# Side-chain changes at an antibody interface with propionyl-CoA carboxylase

The binder covered a patch of short strands and loops where hydrophobic side chains and prolines lay among lysines and acidic residues. This surface belonged to the mitochondrial-like propionyl-CoA carboxylase alpha chain of Xenia sp. Carnegie-2017, represented here by what may be a single domain.

Target sequence: MNETQNNYSRNMKEKPKEDLTPFLDSPMPGTVISVTCEPGQEVAEGQEVCVVEAMKMQNSLCVQKSGRIKKVNCKPGDKILEGDRLIELE

Starting antibody Fv: VH: EVQLVESGGGLVQPDGSLRLSCAVSGYTFGPVEMSNWIRQTPGKGLEWVASVYDSGSPIYNPSVKGRITISRDGSKNTFYLQMNSLRAEDTAVYYCAKGSIENFVTYFDVWGQGTLVTVSS VL: DIQLTQSPSSLSASVGDRVTITCRASKSIRFSGINLLNWYQQKPGRAPKLLIYAASTLQSGVPSRFSGSGSGTDFTLTISSLQPEDFATYYCQQDLGEPWTFGQGTKVEIK

In silico complex, binder last:
Amino acid sequence: MNETQNNYSRNMKEKPKEDLTPFLDSPMPGTVISVTCEPGQEVAEGQEVCVVEAMKMQNSLCVQKSGRIKKVNCKPGDKILEGDRLIELE
Amino acid sequence: EVQLVESGGGLVQPDGSLRLSCAVSGYTFGPVEMSNWIRQTPGKGLEWVASVYDSGSPIYNPSVKGRITISRDGSKNTFYLQMNSLRAEDTAVYYCAKGSIENFVTYFDVWGQGTLVTVSS
Amino acid sequence: DIQLTQSPSSLSASVGDRVTITCRASKSIRFSGINLLNWYQQKPGRAPKLLIYAASTLQSGVPSRFSGSGSGTDFTLTISSLQPEDFATYYCQQDLGEPWTFGQGTKVEIK
């Protein structure tokens, strides 16, 4: 699976050192258009947890590891930047 | 040729309920476009009420939280504003509007003609 | 909530005048280099019409005499040569933060 700076469609950019972090940080600037998870929910690796608009397209953001959602730091309508912490896993 | 037409306004008693409808013609909303309700009182300005993206994740003005629900049908041809526990301050002209996104900016680019809701005193 | 304060509340001007309307936000509404401010025109008895988005981008079909400028907290709508059909109330609106808010409006009357 290709995890490059050009494409975040399935997995976050694979990542020199942080692929074990319990966070989903936004890979791009944009606007949150949906949040498909909630605190306490169990999620699987690769599961979509939010959708972001960038360049007039939907971009699914997926968790990189299985775990339980600890905190959701975004809601629909939020403007976000690359690196903003959107989802925290336990 | 995009047209939005509100309906369902009228006179209602305090603590009553009313459902507004917005019929959309000539266009199907895309995945990053919003369905919106904005209201305007006589002598006051405009107030955003509620929005929903194509994803079905609604957003509400805190001033109406818990009393108002925005929804849409699965065809995207009609969306609704369900209003409960109505108060005198809910008297307004209610507009439905299409929201678009460009470069982070969300703007209301097509509006209906408005429908008047009067909560009797 | 982000408050938008427009000035003046109303004005009268002659056909051909340059008209300037200001909108001040209670905090910066600039995000990632983009100013999240829109301008609408509303004629009596009608729905608002989008004029300008992102502070300075003119909506399709809007006459070029309308322009927008400003950044951060201070924004201006300018009508370079007022026409009789420009009698209306003008509103600014921010979409940075929930709830999205509008200014109180500026009523423009033609002498």
């Amino acid at each position: 699976m290709n995890e490059t700076q050009n494409n975040y469609s399935r997995n976050m950019k694979e990542k020199p050192k942080e692929d074990l972090t319990p966070f989903l940080d936004s890979p791009m600037p944009g606007t949150v258009i949906s949040v498909t998870c909630e605190p306490g929910q169990e999620v699987a690796e690769g599961q979509e947890v939010c959708v972001v608009e960038a360049m007039k397209m939907q971009n699914s953001l997926c968790v990189q590891k299985s775990g339980r959602i600890k905190k959701v730091n975004c809601k629909p309508g939020d403007k976000i930047l690359e690196g903003d912490r959107l989802i925290e896993l336990e | 040729e995009v047209q939005l037409v509100e309906s369902g306004g009228g006179l209602v008693q305090p603590d009553g309920s009313l459902r507004l409808s917005c019929a959309v013609s000539g266009y199907t909303f895309g995945p990053v476009e919003m369905s919106n309700w904005i209201r305007q009182t006589p002598g006051k300005g405009l107030e955003w009420v509620a929005s929903v993206y194509d994803s079905g994740s609604p957003i509400y003005n805190p001033s109406v939280k818990g009393r108002i629900t925005i929804s849409r049908d699965g065809s995207k041809n009609t969306f609704y504003l369900q209003m409960n526990s109505l108060r005198a301050e809910d008297t307004a002209v209610y507009y439905c509007a299409k929201g678009s996104i460009e470069n982070f900016v969300t703007y209301f680019d097509v509006w209906g003609q408005g429908t008047l809701v009067t909560v009797s005193s | 909530d982000i408050q938008l304060t427009q000035s003046p509340s109303s004005l009268s001007a002659s056909v051909g005048d340059r008209v300037t309307i200001t909108c001040r936000a209670s905090k910066s509404i600039r995000f990632s280099g983009i100013n999240l401010l829109n301008w609408y025109q509303q004629k009596p008895g009608r729905a608002p019409k989008l004029l300008i988005y992102a502070a300075s981008t003119l909506q399709s079909g809007v006459p070029s005499r309308f322009s927008g400028s400003g950044s951060g907290t201070d924004f201006t709508l300018t009508i370079s040569s007022l026409q009789p059909e420009d009698f209306a109330t003008y509103y600014c609106q921010q979409d940075l933060g929930e709830p999205w808010t509008f200014g109180q409006g500026t009523k423009v009357e033609i002498k």

The structures and binding changes alike came from a computational model assessing predicted interfaces, and none was measured. HC and LC mark the binder's heavy and light chains, each numbered sequentially. Every variant was compared with its parent sequence, the best design so far, and changes were carried forward only where stated.

## HC Y53→H + LC L36→F

HC Y53 in CDR-H2 rested on target I33, and LC L36 in CDR-L1 lay against target K79. The pair of changes was predicted to be strongly affinity-reducing. No reliable pose emerged, so this variant could not show which change mattered.

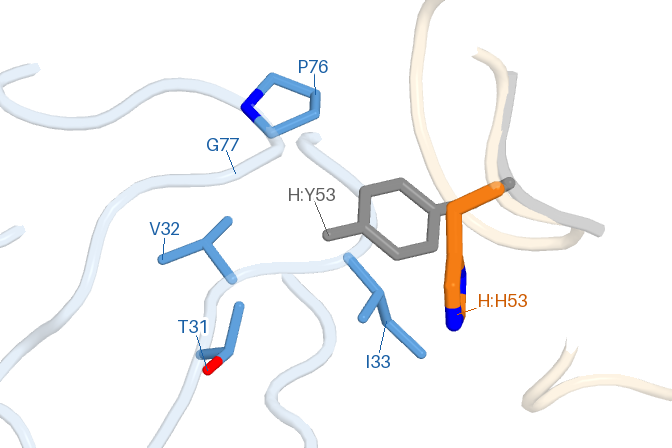
HC Y53→H overlaid on the parent pose, with the old side chain gray, the new one orange, and target residues including I33 and P76 blue. In every panel, a dashed line is a polar contact in that particular model; only those that persist from model to model count as bonds in the text.

## HC E102→R + HC F104→Y

In CDR-H3, HC E102 formed a salt bridge with target K56, while HC F104 covered target P29 and G30 and made a backbone hydrogen bond to target K79. With both replaced, predicted binding was about the same. The pose shifted, however: HC R102 met target S60 and C62, and HC Y104 met a patch including target P27, V52 and L61. The new contacts may have offset those lost.

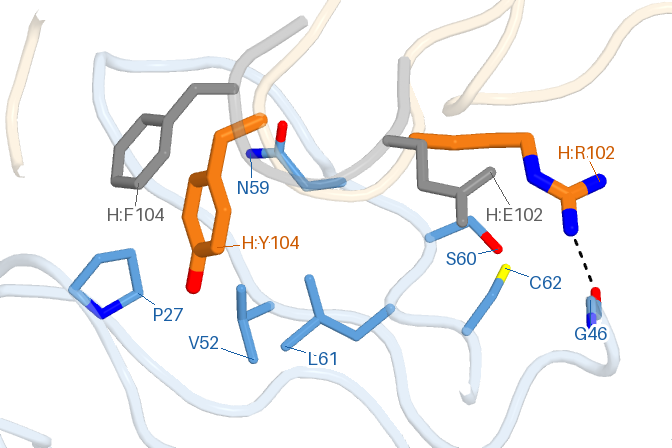
HC E102→R + HC F104→Y near target P27, V52, S60 and C62, with the parent overlaid on the new pose.

## HC Y53→L

Leucine replaced the tyrosine resting on target I33. The expected result was a loss of binding. The pose was uncertain, but hydrophobicity alone apparently could not replace tyrosine's broad ring and hydroxyl.

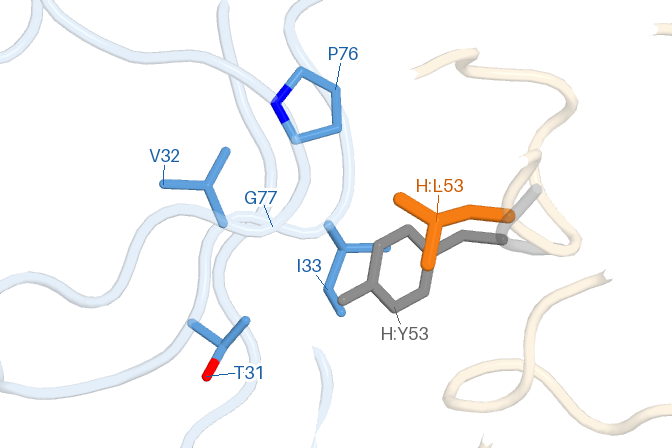
HC Y53→L beside target I33, P76 and G77.

## HC F104→D + LC L96→V + LC E98→W

HC F104 covered target P29 and G30. In CDR-L3, LC L96 grazed target K79 and LC E98 paired with target K75. Introduced together, the changes produced a predicted loss in binding, with no dependable pose. Putting a charge where a ring had packed was one possible cause.

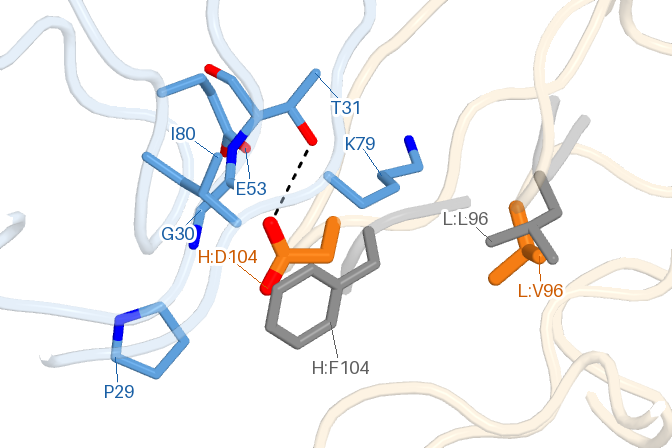
HC F104→D and LC L96→V with target P29, G30 and K79.

## LC D95→V

LC D95 in CDR-L3 formed a salt bridge with target K79. With valine there, modelled binding deteriorated relative to the parent sequence. The binder could not be placed confidently, but the lysine had probably lost a valuable charge partner.

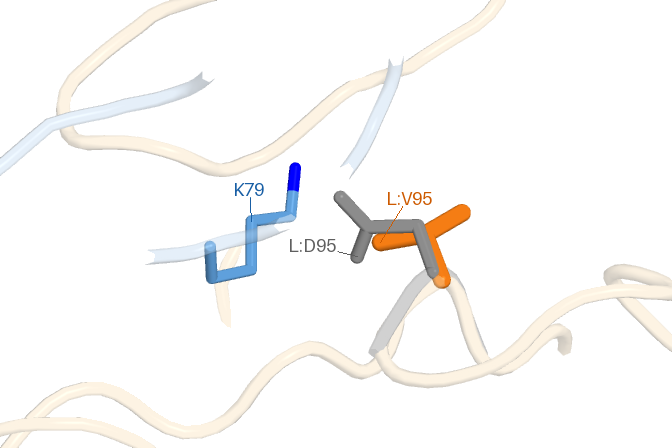
LC D95→V overlaid on the parent pose beside target K79.

## HC Y53→M

Methionine took the place of the ring against target I33. This was predicted to destabilize the complex, and the pose was unresolved. Like leucine, a flexible nonpolar chain seemed a poor substitute for a flat aromatic face.

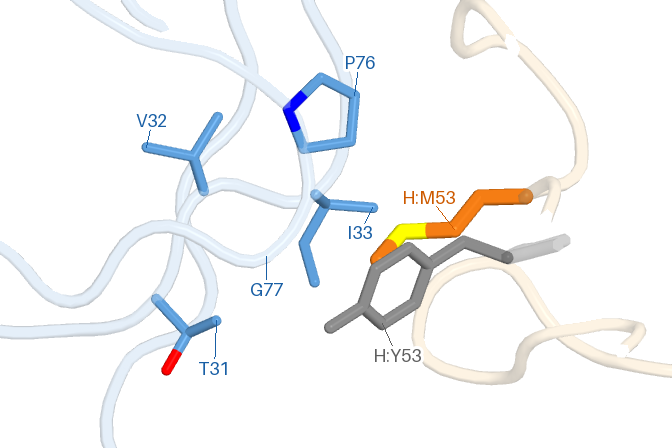
HC Y53→M near target T31, I33 and P76.

## LC S32→I + LC L36→F + LC L96→N

LC S32 in CDR-L1 brushed target L81, while LC L36 pressed on target K79 and LC L96 just reached it. The combination was computed to be strongly affinity-reducing. Without a trustworthy pose, crowding by the larger CDR-L1 side chains remained a guess.

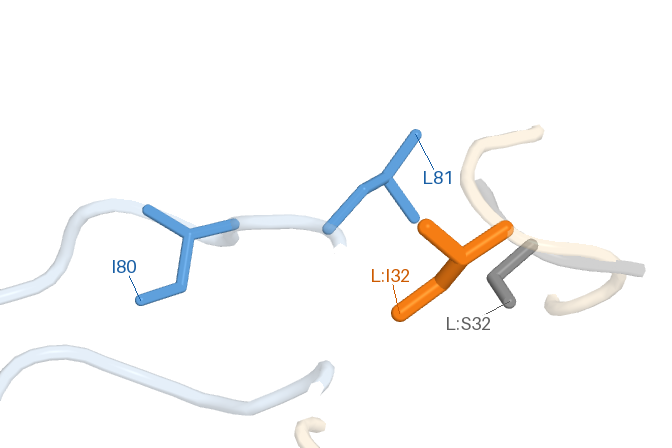
LC S32→I overlaid on the parent pose near target I80 and L81.

## LC S32→L

The small serine skimming target L81 became leucine. The predicted outcome was a decline in binding. No clear pose explained it, although leucine may have been too long for this site.

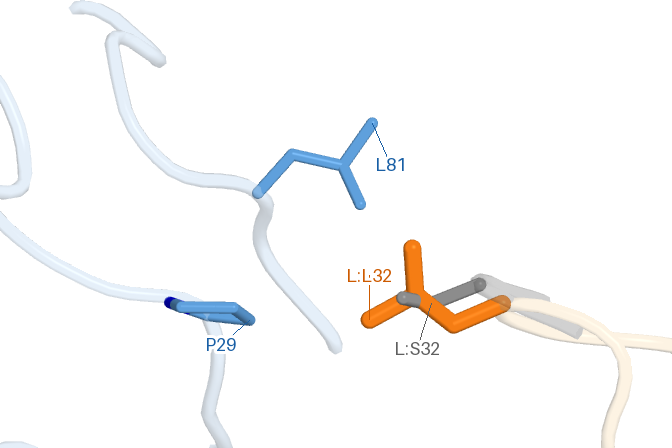
LC S32→L with target P29 and L81.

## LC L36→F

The leucine against target K79 now became phenylalanine on its own. The modelled result was weaker binding, without a settled pose. A rigid ring may have fitted poorly beside the lysine. Both earlier combinations containing this change fared worse still, suggesting that their other changes added harm.

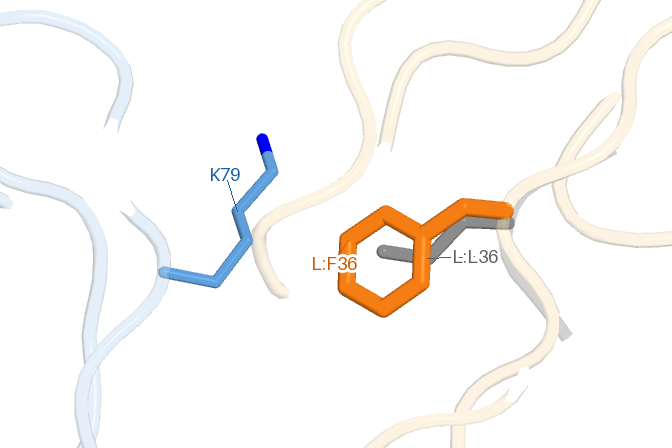
LC L36→F overlaid on the parent pose beside target K79.

## LC L96→I

LC L96 made only glancing contact with target K79. Isoleucine produced essentially no net change in predicted binding. It held no persistent target contact, so the original touch probably contributed little.

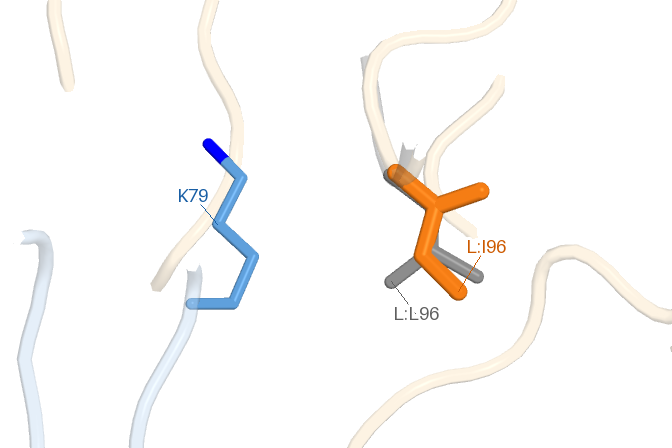
LC L96→I near target K79.

## HC Y53→D + HC T106→D

HC Y53 lay on target I33, and HC T106 in CDR-H3 hydrogen-bonded to target K79. With aspartate at both positions, computed binding deteriorated sharply. The pose was unreliable, but a cost from losing the tyrosine would fit its other replacements.

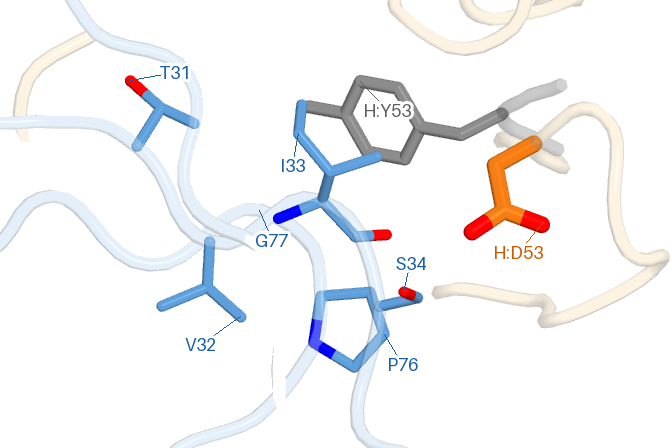
HC Y53→D with target I33, S34 and P76.

## HC S55→T + HC I101→L + LC F31→Q

HC S55 in CDR-H2 grazed target I33 and S34, HC I101 in CDR-H3 leaned on target E53, and LC F31 in CDR-L1 spanned target K79, I80 and L81. The changes were predicted to destabilize the complex and gave no convincing pose. Losing the aromatic cover was a plausible cause, though it was not tested alone.

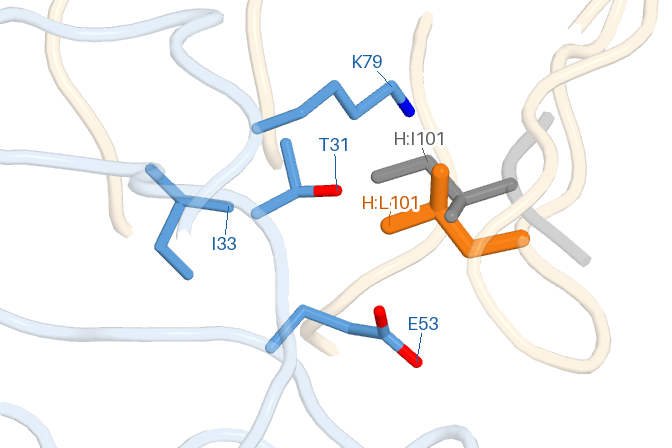
HC I101→L near target T31, I33 and E53.

## HC M34→R

HC M34 in CDR-H1 had no lasting contact with the target. Arginine was predicted to be strongly affinity-enhancing, and this variant became the parent sequence.

HC R34 itself only brushed target G77. Elsewhere, HC V32 gained packing against target I33 and LC W100 against target G77, while HC T106 lost its hydrogen bond to target K79. The benefit may therefore have been indirect, through better seating of neighbouring residues.

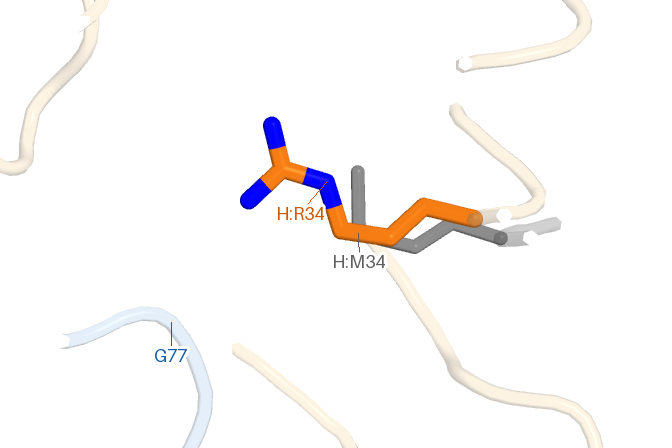
HC M34→R beside target G77.

## HC P58→A + HC T106→N

HC P58 in CDR-H2 made no consistent target contact, and HC T106 now only skimmed target K79. The predicted outcome was an improvement in binding, and both changes were kept.

HC N106 hydrogen-bonded to target K79, and HC A58 lightly touched target P76. Packing was lost between HC S57 and target P76 and between HC F104 and target G30, and HC R34 came near the like-charged target K79. Asparagine's longer reach may have outweighed these costs, although removing proline could also have relaxed the backbone.

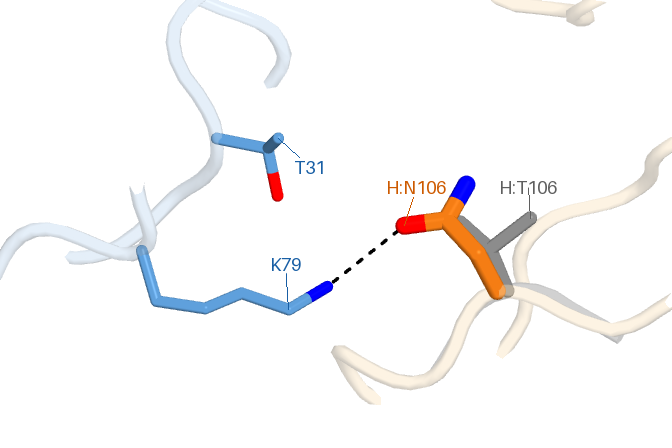
HC T106→N near target T31 and K79, with the parent overlaid on the new pose.

## LC D95→N

Asparagine replaced the aspartate that still paired with target K79. The expected result was a large loss of binding, with no reliable pose. Asparagine preserves size while removing charge, so this result and the valine variant both pointed to a need for the carboxylate.

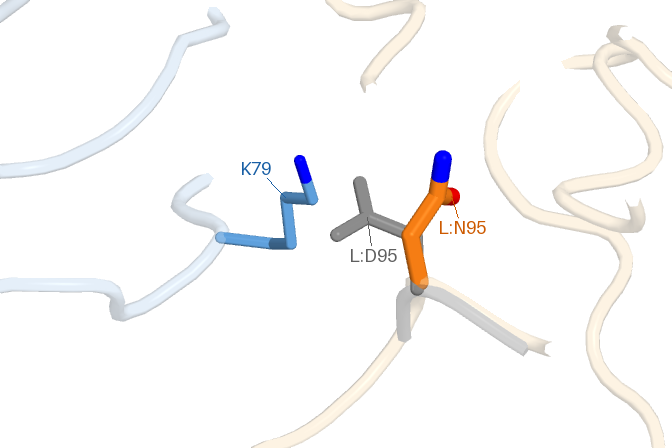
LC D95→N overlaid on the parent pose beside target K79.

## LC I34→N

LC I34 in CDR-L1 had no regular contact with the target. Introducing asparagine produced a large predicted loss in binding and left the pose undetermined. The contacts did not explain this, but isoleucine may have supported the loop's shape.

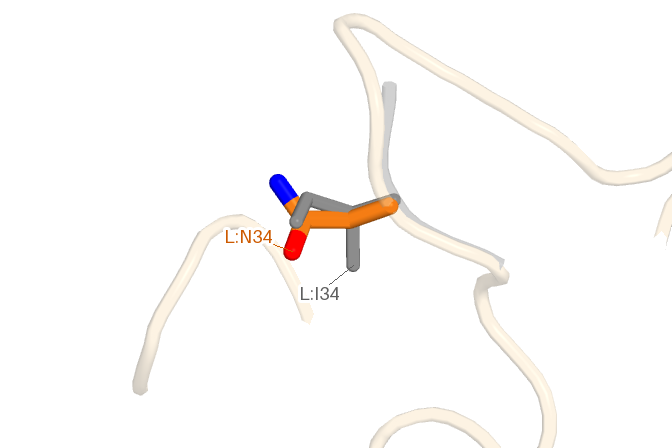
LC I34→N overlaid on the parent pose, with no target residue close enough to draw.

## HC F104→I + LC S32→L

HC F104 rested on target P29 and made a backbone hydrogen bond to target K79, while LC S32 grazed target P29 and L81. Modelled binding deteriorated greatly relative to the parent sequence.

HC I104 kept the hydrogen bond but lost the packing, and LC L32 pressed against target P29 and L81. The close approach of HC R34 to target K79 disappeared. Losing the ring on proline probably hurt, but LC S32→L had also been unfavorable alone.

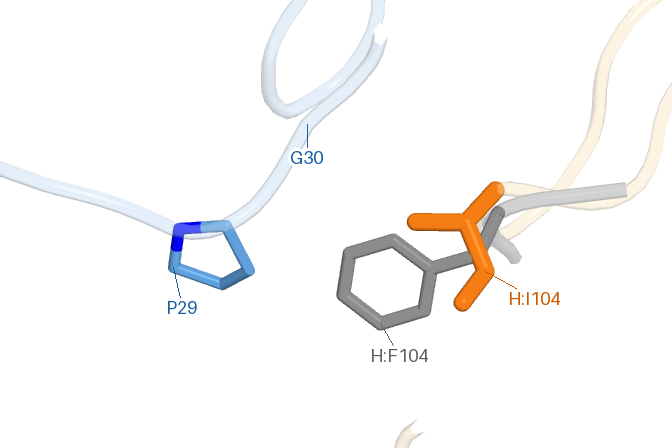
HC F104→I with target P29 and G30.

## HC I59→M + LC S32→V + LC E98→S

HC I59 in CDR-H2 lay on target P76, and LC S32 brushed target P29 and L81. LC E98 paired with target K75 but also sat near the acidic target D78. The changes were predicted to stabilize the complex, and all were kept.

HC M59 stayed on target P76, LC V32 packed against target P29, and LC S98 had no sustained contact. Compact valine may have fitted better than leucine, and relief of repulsion may have offset the lost salt bridge. No single change could be credited.

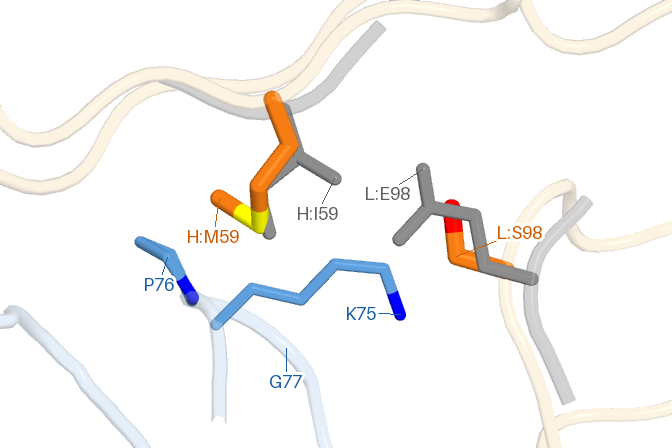
HC I59→M and LC E98→S with target K75, P76 and G77.

## The resulting design

The best design carried HC M34→R + HC P58→A + HC I59→M + HC T106→N + LC S32→V + LC E98→S. Its predicted binding was far better than at the start, and its interface was modelled with confidence.

Final sequence: VH: EVQLVESGGGLVQPDGSLRLSCAVSGYTFGPVERSNWIRQTPGKGLEWVASVYDSGSAMYNPSVKGRITISRDGSKNTFYLQMNSLRAEDTAVYYCAKGSIENFVNYFDVWGQGTLVTVSS VL: DIQLTQSPSSLSASVGDRVTITCRASKSIRFVGINLLNWYQQKPGRAPKLLIYAASTLQSGVPSRFSGSGSGTDFTLTISSLQPEDFATYYCQQDLGSPWTFGQGTKVEIK

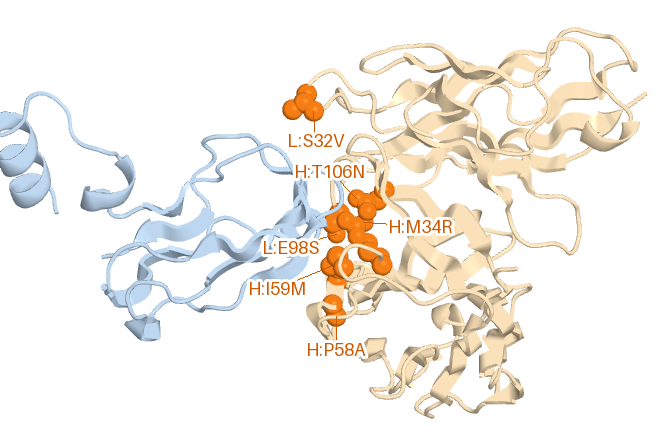
The whole final complex, with the target pale blue, the binder pale orange, and side chains that differ from the start as orange spheres.

## What this target wanted from a binder

The predictions favored surrounding target K79 with a negative charge at LC 95, leucine at LC 36 and probably a neutral hydrogen-bond partner at HC 106. They favored tyrosine at HC 53 against target I33. Less directly, they supported aromatic rings at HC 104 over target P29 and at LC 31 across target K79 to L81.

Arginine at HC 34 gave the clearest predicted gain, despite little direct contact. The best design also kept HC V32 and HC I101 against target E53 and HC E102 paired with target K56, and it placed nonpolar side chains at HC 59 and LC 32 against target prolines.

The predictions argued against neutralizing LC D95, making HC Y53 aliphatic, or introducing phenylalanine at LC 36 or leucine at LC 32. They also disfavored polar asparagine at LC 34, even though the isoleucine there held no steady contact with the target.